Designing a nanobody against a cysteine-rich small domain-containing protein

Target sequence: MVNTTTENYKFFQHKNCEFFPCHKTNKPEDFNCLFCYCPLYALGDKCGGNFQYTDTGFKDCTNCMFPHVRNNYDKILERYQDIIAVAARNSEKK

Starting nanobody: DVQLVESGGGLVQPGGSLRLSCAYSGSTFGIIRMDWYRQAPGKERELVAGIRFLGYYYADSTNYADSVKGRFTISRDSAKNTVYLQMNSLKPEDTAVYYCNAERMIHHRVYKYWGQGTQVTVSS

In silico complex, binder last:
């Protein structure tokens, strides 16, 4: 039986993580760890987050709070079709 | 944290060879590339060679400064947690302190770590 009276699936805090909270925040009680490895990362410069590229070409999300804001769950899910498109393109190369 | 220890430096004649080693230890999960830099007295630190640790389906990618291309080779032995710099046809202008650098990515954040360096002197 699926419980539909709560939305616990949208939020998670890993308080025992050695990096917690791994970004600067004024509201640690709302810091979401559910998307710690943000699913939008693979979208590169089209992810809509606050990133920069290092001198060696790696996307660095040190200053990006977007996946950690508690109320951004739905905003991340709105990008699901973009994520599917990346996966489909990778499968076509094989 | 990541600890880096360089070794293999020394005095060598022009035309000679040396092999530098960089052993990495500690929290090595998430290292995505390692580099050799060098710094001669009175000069800025410069990238010599880099090796990018690519994923399961991809071979490692390497890059070199123009001044060492064809003479130096970067490689790694993941079983020994060591990166090497093979230096052939050494010239006096290769004289410098050589530094190992690692970039580690955790939670899409990039961290840099430096060794203390090893001296290479090319002189007759």
């Amino acid at each position: 039986m699926v419980n539909t009276t709560t939305e616990n699936y949208k939020f998670f805090q890993h308080k025992n993580c050695e990096f917690f909270p791994c970004h600067k925040t004024n509201k640690p009680e709302d810091f979401n760890c559910l998307f710690c490895y943000c699913p939008l990362y693979a979208l590169g410069d089209k992810c809509g987050g606050n990133f920069q590229y290092t001198d060696t070409g790696f996307k660095d999300c040190t200053n990006c709070m977007f996946p950690h804001v508690r109320n951004n769950y739905d905003k991340i899910l709105e990008r699901y079709q973009d994520i599917i498109a990346v996966a489909a393109r990778n499968s076509e190369k094989k | 944290d990541v600890q880096l220890v360089e070794s293999g430096g020394g005095l060598v004649q022009p035309g000679g060879s040396l092999r530098l080693s960089c052993a990495y230890s500690g929290s090595t999960f998430g290292i995505i590339r390692m580099d050799w830099y060098r710094q001669a007295p009175g000069k800025e630190r410069e990238l010599v060679a880099g090796i990018r640790f690519l994923g399961y389906y991809y071979a490692d990618s390497t890059n070199y400064a123009d001044s060492v291309k064809g003479r130096f080779t970067i490689s790694r032995d993941s079983a020994k947690n060591t990166v090497y710099l093979q230096m052939n046809s050494l010239k006096p202008e290769d004289t410098a302190v050589y530094y190992c650098n690692a970039e580690r990515m955790i939670h899409h954040r990039v961290y840099k770590y430096w060794g203390q360096g090893t001296q290479v002197t090319v002189s007759s």

The site on the target combines loops carrying F19, C22, H23, C36 to C38, T56, C61 and T62, a helix carrying Y41, and strands carrying T54 and F58 to D60. The binder's CDR3 covers most of it, while CDR1 and CDR2 meet target T56 and F58. Numbering runs sequentially along each chain and follows no antibody scheme.

Every structure and binding outcome here is computed, not measured. Each variant makes one or two swaps in the template, the best design so far, and is compared with it.

Binder V110, in CDR3, rests on target T54 and D60, and its backbone hydrogen-bonds to D60. Does V110G affect binding? It seems to: predicted binding weakens sharply, and the template stays. No reliable pose emerges. Glycine probably gives up both the valine's packing and its restraint on the loop backbone.

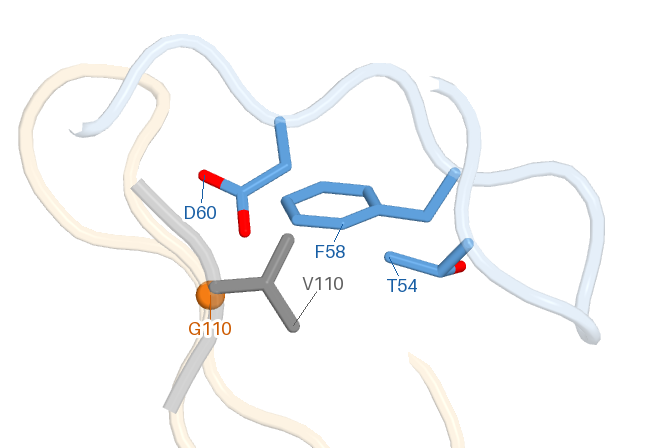
V110G near target T54, F58 and D60, with the old side chain gray, the new one orange and target residues blue. Throughout, dashed lines are the polar contacts of just the one model drawn; the text goes by what most predictions agree on, which may be fewer bonds.

In CDR3, binder M105 touches target Y41, while H108 lies against target Y37, C38, Y41 and C61, sharing a backbone hydrogen bond with C61. True or false: would M105E+H108W cost some binding? True, binding is predicted to drop, and both swaps are discarded. The complex cannot be placed with confidence. A charge beside an aromatic ring or an oversized indole could be responsible.

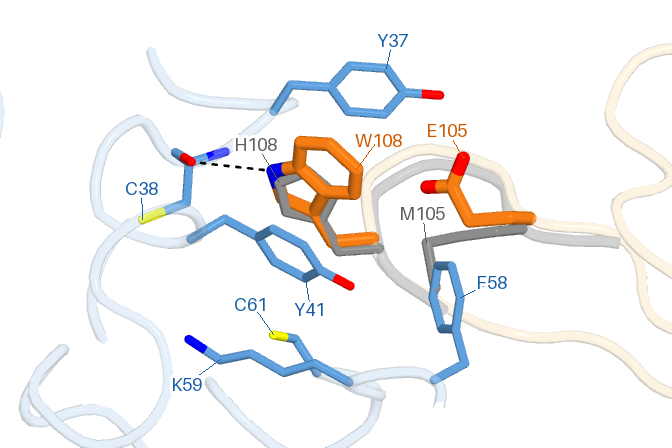
M105E+H108W with target Y37, C38, Y41, F58, K59 and C61.

In CDR1, binder I32 contacts target F58, and R33 contacts target T56 and F58. Does I32N+R33H give better affinity than the template has? No, predicted affinity is poorer, so the template stands. The pose is again uncertain. Polar asparagine may suit the phenyl ring less than isoleucine does, but histidine could share the blame.

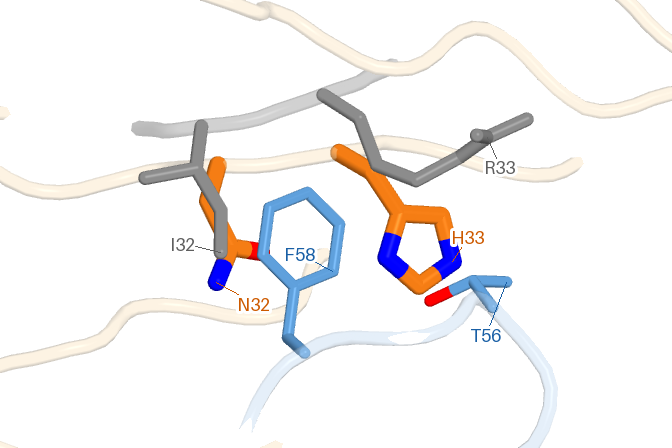
I32N+R33H beside target T56 and F58.

Binder H107, in CDR3, nestles among target F19, C36 and Y37, with a backbone hydrogen bond to Y37. If the template acquires H107L, which way would binding move? Downward, the prediction says, and histidine stays. No dependable pose results. A flat ring may fit between these aromatic residues better than branched leucine does.

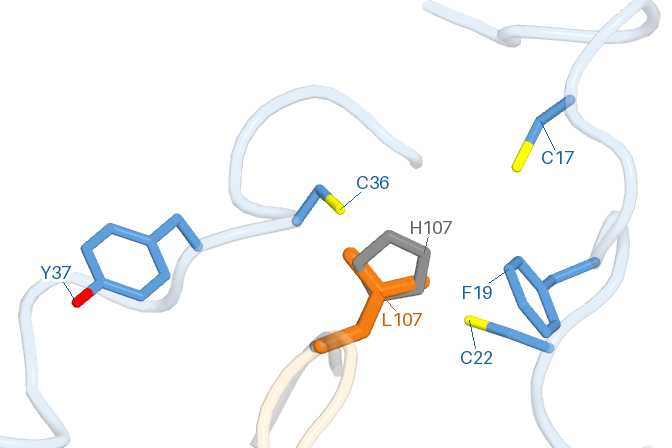
H107L among target C17, F19, C22, C36 and Y37.

Binder R33 lies against target T56 and F58. Does R33Y affect binding? It doesn't appear to in the prediction, and the template is unchanged. Tyrosine touches the same residues, and binder R109 picks up target C22. The arginine's charge seems dispensable.

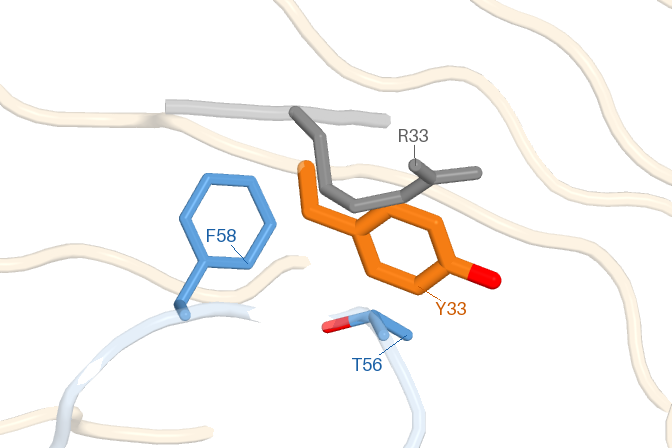
R33Y beside target T56 and F58.

In CDR3, binder E103 touches and hydrogen-bonds to target T56, while R109 bonds to the backbone of target C22 and touches H23 and T62. True or false: would E103L+R109N cost some binding? False; predicted binding improves, and this variant becomes the template. L103 trades target T56 for T54. N109 keeps the bond to target C22 and the contact with T62, and now hydrogen-bonds to H23. Binder V110 adds a backbone bond to target T62, though binder H107 leaves target F19. A compact amide plausibly suits this polar edge, but neither swap can claim the gain alone.

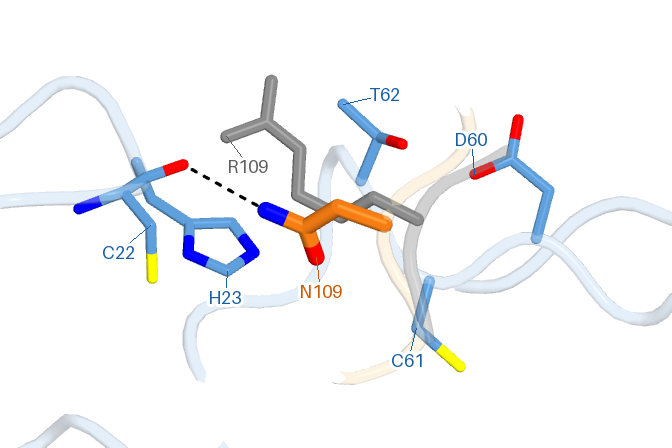
R109N with target C22, H23, D60, C61 and T62.

Binder I106, in CDR3, leans on target F19. Does I106V give better affinity? No, predicted affinity is about equal, and isoleucine stays. Valine still reaches target F19, and binder H107 regains it too. Either branched hydrophobic side chain seems sufficient.

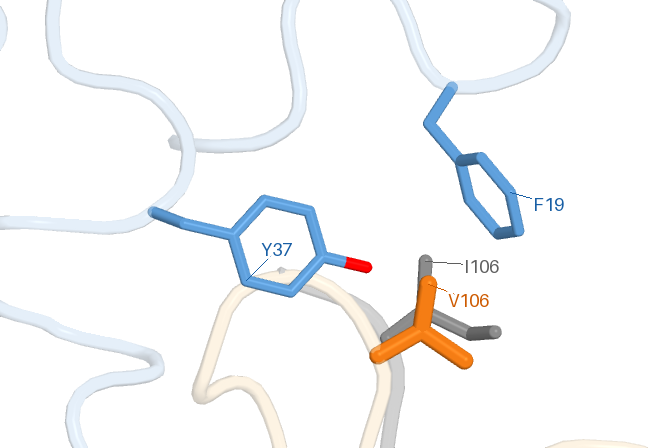
I106V near target F19 and Y37.

Binder L54, in CDR2, has no lasting target contact, while H108 sits against target Y37, C38, Y41 and C61. With L54G+H108Y, which way would binding move? Upward, by prediction, and both swaps enter the template. G54 also makes no steady contact, and Y108 keeps the histidine's partners and its backbone bond to target C61. Tyrosine may fill this aromatic and sulfur-rich patch better without tryptophan's bulk, although glycine could help by reshaping CDR2.

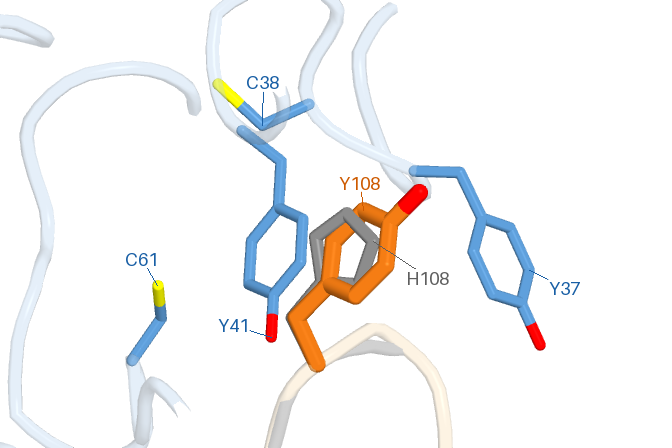
H108Y against target Y37, C38, Y41 and C61.

Binder I32 and R52, the latter in CDR2, both touch target F58. Does I32T+R52W affect binding? It seems to: predicted binding falls steeply, and the pair is dropped. Both new residues touch target F58, and W52 also reaches T56. Binder R33 loses target F58, while L103 shifts onto it from target T54. The indole may crowd its neighbors, and threonine offers less hydrophobic surface.

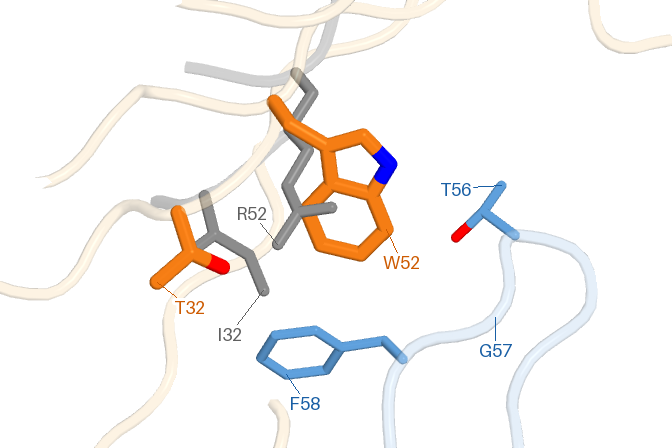
I32T+R52W near target T56, G57 and F58.

Binder R52 rests on target F58, while K112, in CDR3, has no consistent partner. True or false: would R52N+K112Y cost some binding? False; the prediction shows a gain, and this is the new template. N52 holds on to target F58, and Y112 grazes target T54. Binder H107 recovers target F19, while L103 loses target T54. A smaller residue at 52 may ease crowding, though the swaps are not separated and each removes a positive charge.

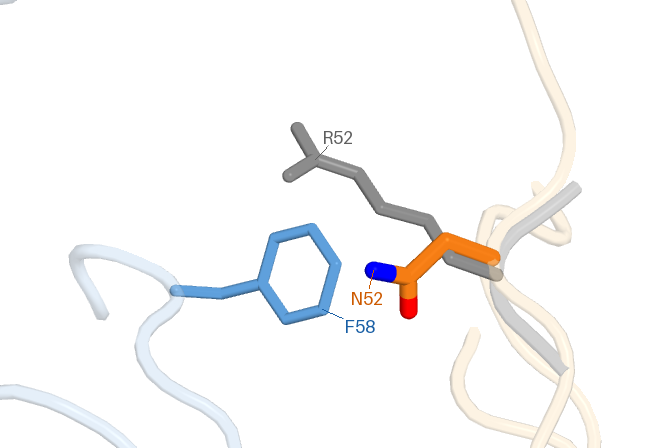
R52N beside target F58.

Binder R33 still contacts target T56 and F58. Does R33W give better affinity? No, predicted affinity is poorer, and the template holds. Tryptophan keeps both partners, but binder N52 loses target F58. The broad double ring probably takes room that its neighbor needs.

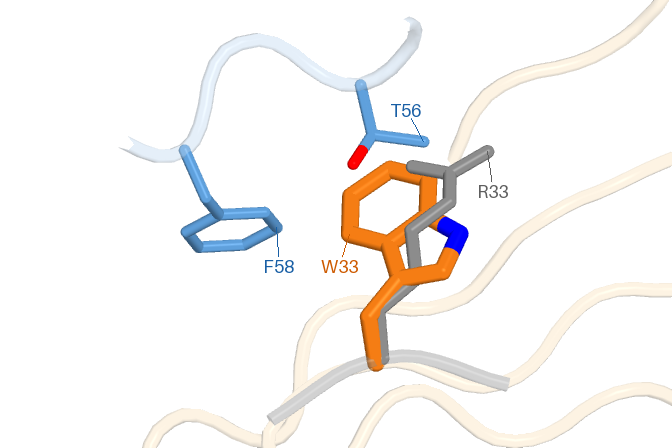
R33W beside target T56 and F58.

Binder M105 now only brushes target Y41, F58 and K59. Which way would M105V move binding? Far downward, according to the prediction, so methionine stays. Valine settles on target F58, as does binder V110, while binder R33 and N52 lose that ring and H107 loses target F19. Branching next to the backbone may reposition CDR3, so even a lightly touching residue can matter.

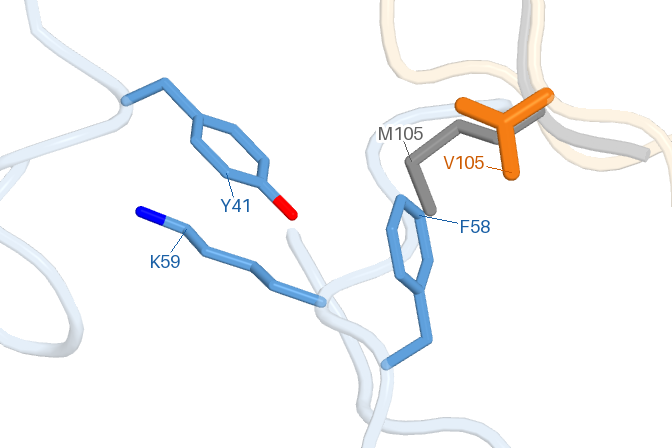
M105V with target Y41, F58 and K59.

Binder R33 remains against target T56 and F58. Does R33G affect binding? It seems to: predicted binding improves, and glycine joins the template. G33 hardly reaches target F58, but new contacts form around it. In the binder's framework, Y37 hydrogen-bonds to target D55 and L47 meets target T56, while binder N52 bonds to the T56 backbone. Removing the side chain probably lets this target turn sit closer, which would explain why none of the larger replacements helps.

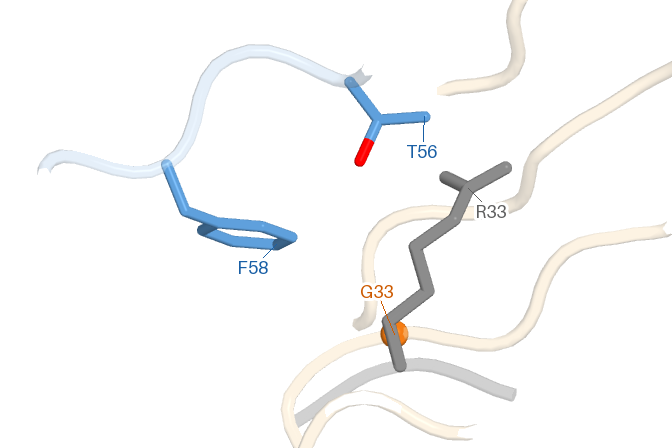
R33G beside target T56 and F58.

Binder I32 lies on target F58, and Y112 skims target T54 and D60. True or false: would I32V+Y112P cost some binding? False; predicted binding is about the same, and the template is kept. Valine retains target F58, binder M105 now presses on it too, and proline makes no steady contact. Unless the swaps offset each other, the light touch of Y112 adds little.

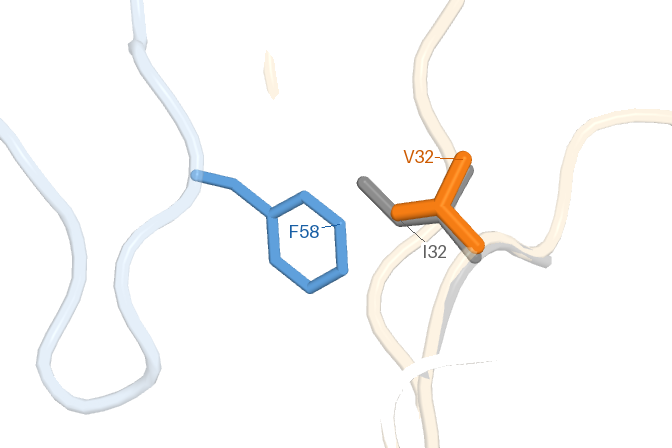
I32V beside target F58.

Binder I32 contacts target F58, while V110 contacts target T54 and D60 and makes backbone bonds to D60 and T62. Does I32L+V110L give better affinity? No, predicted affinity is much poorer, and neither swap is kept. L32 retains target F58, but L110 loses target T54 and the bond to D60. Binder M105 gains target Y41, while binder Y37, L47 and L103 lose target D55, T56 and T54 respectively. Valine's short, branched shape may be what aligns the backbone here, although L32 could contribute to the loss.

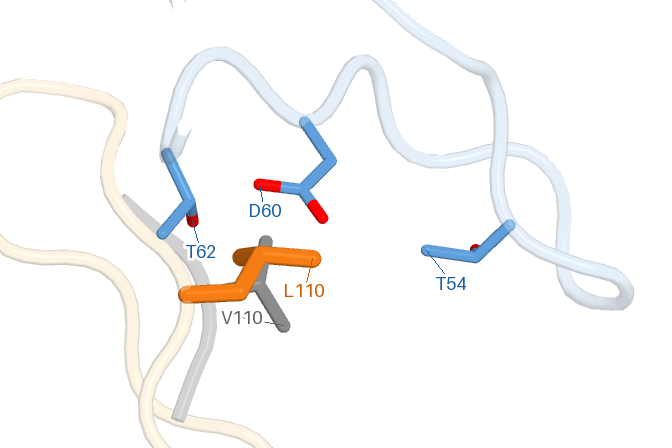
V110L with target T54, D60 and T62.

Binder L103 rests on target T54 and F58, and M105 lightly touches target Y41, F58 and K59. Which way would L103M+M105Q move binding? Sharply downward, the prediction indicates, and the template stays. M103 keeps the leucine's partners, while Q105 only grazes target Y41. Binder L47 and N52 lose their hold on target T56, and H107 loses target F19. Polar glutamine may support the loop poorly, but this pair cannot isolate the cause.

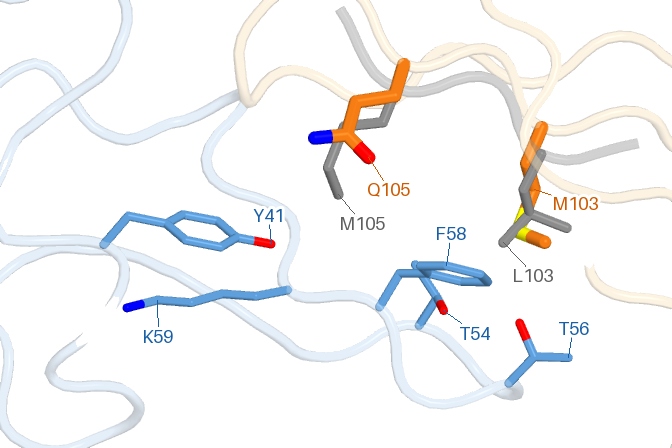
L103M+M105Q with target Y41, T54, T56, F58 and K59.

The best design overall carries R33G+R52N+L54G+E103L+H108Y+R109N+K112Y. It is predicted to bind far better than the start, with a confidently modelled interface.

Final nanobody: DVQLVESGGGLVQPGGSLRLSCAYSGSTFGIIGMDWYRQAPGKERELVAGINFGGYYYADSTNYADSVKGRFTISRDSAKNTVYLQMNSLKPEDTAVYYCNALRMIHYNVYYYWGQGTQVTVSS

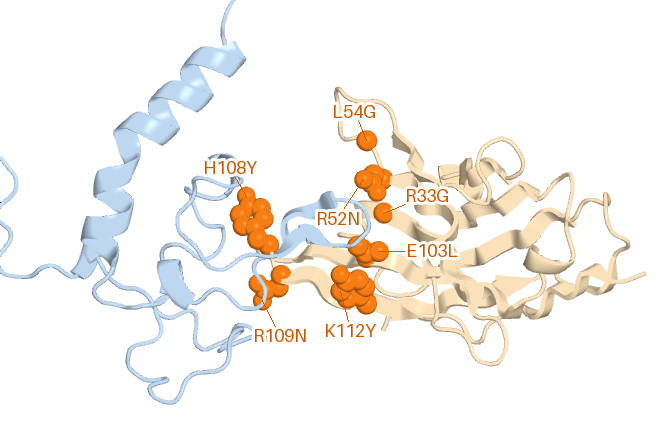
The whole final complex, with the target pale blue, the binder pale orange and side chains that differ from the start as orange spheres.

The predictions favor a binder whose CDR3 carries the interface, with backbone hydrogen bonds to target Y37, D60, C61 and T62. They favor isoleucine or valine at binder 106 and histidine at 107 against target F19, and valine at 110 against target T54 and D60. Tyrosine at binder 108 suits the patch around target Y37 and Y41, asparagine at 109 suits target C22 and H23, and leucine at 103 suits target T54 and F58, although each arrives with a second swap.

Around target T56 and F58, the predictions favor room: isoleucine or valine at binder 32, glycine at 33 and a small polar residue at 52, letting the framework reach target D55 and T56. They argue against glycine at binder 110, leucine at 107, tryptophan at 33 and valine in place of M105. On the weaker evidence of paired swaps, they also disfavor tryptophan at binder 52 or 108, leucine at 110 and polar residues at 32 or 105.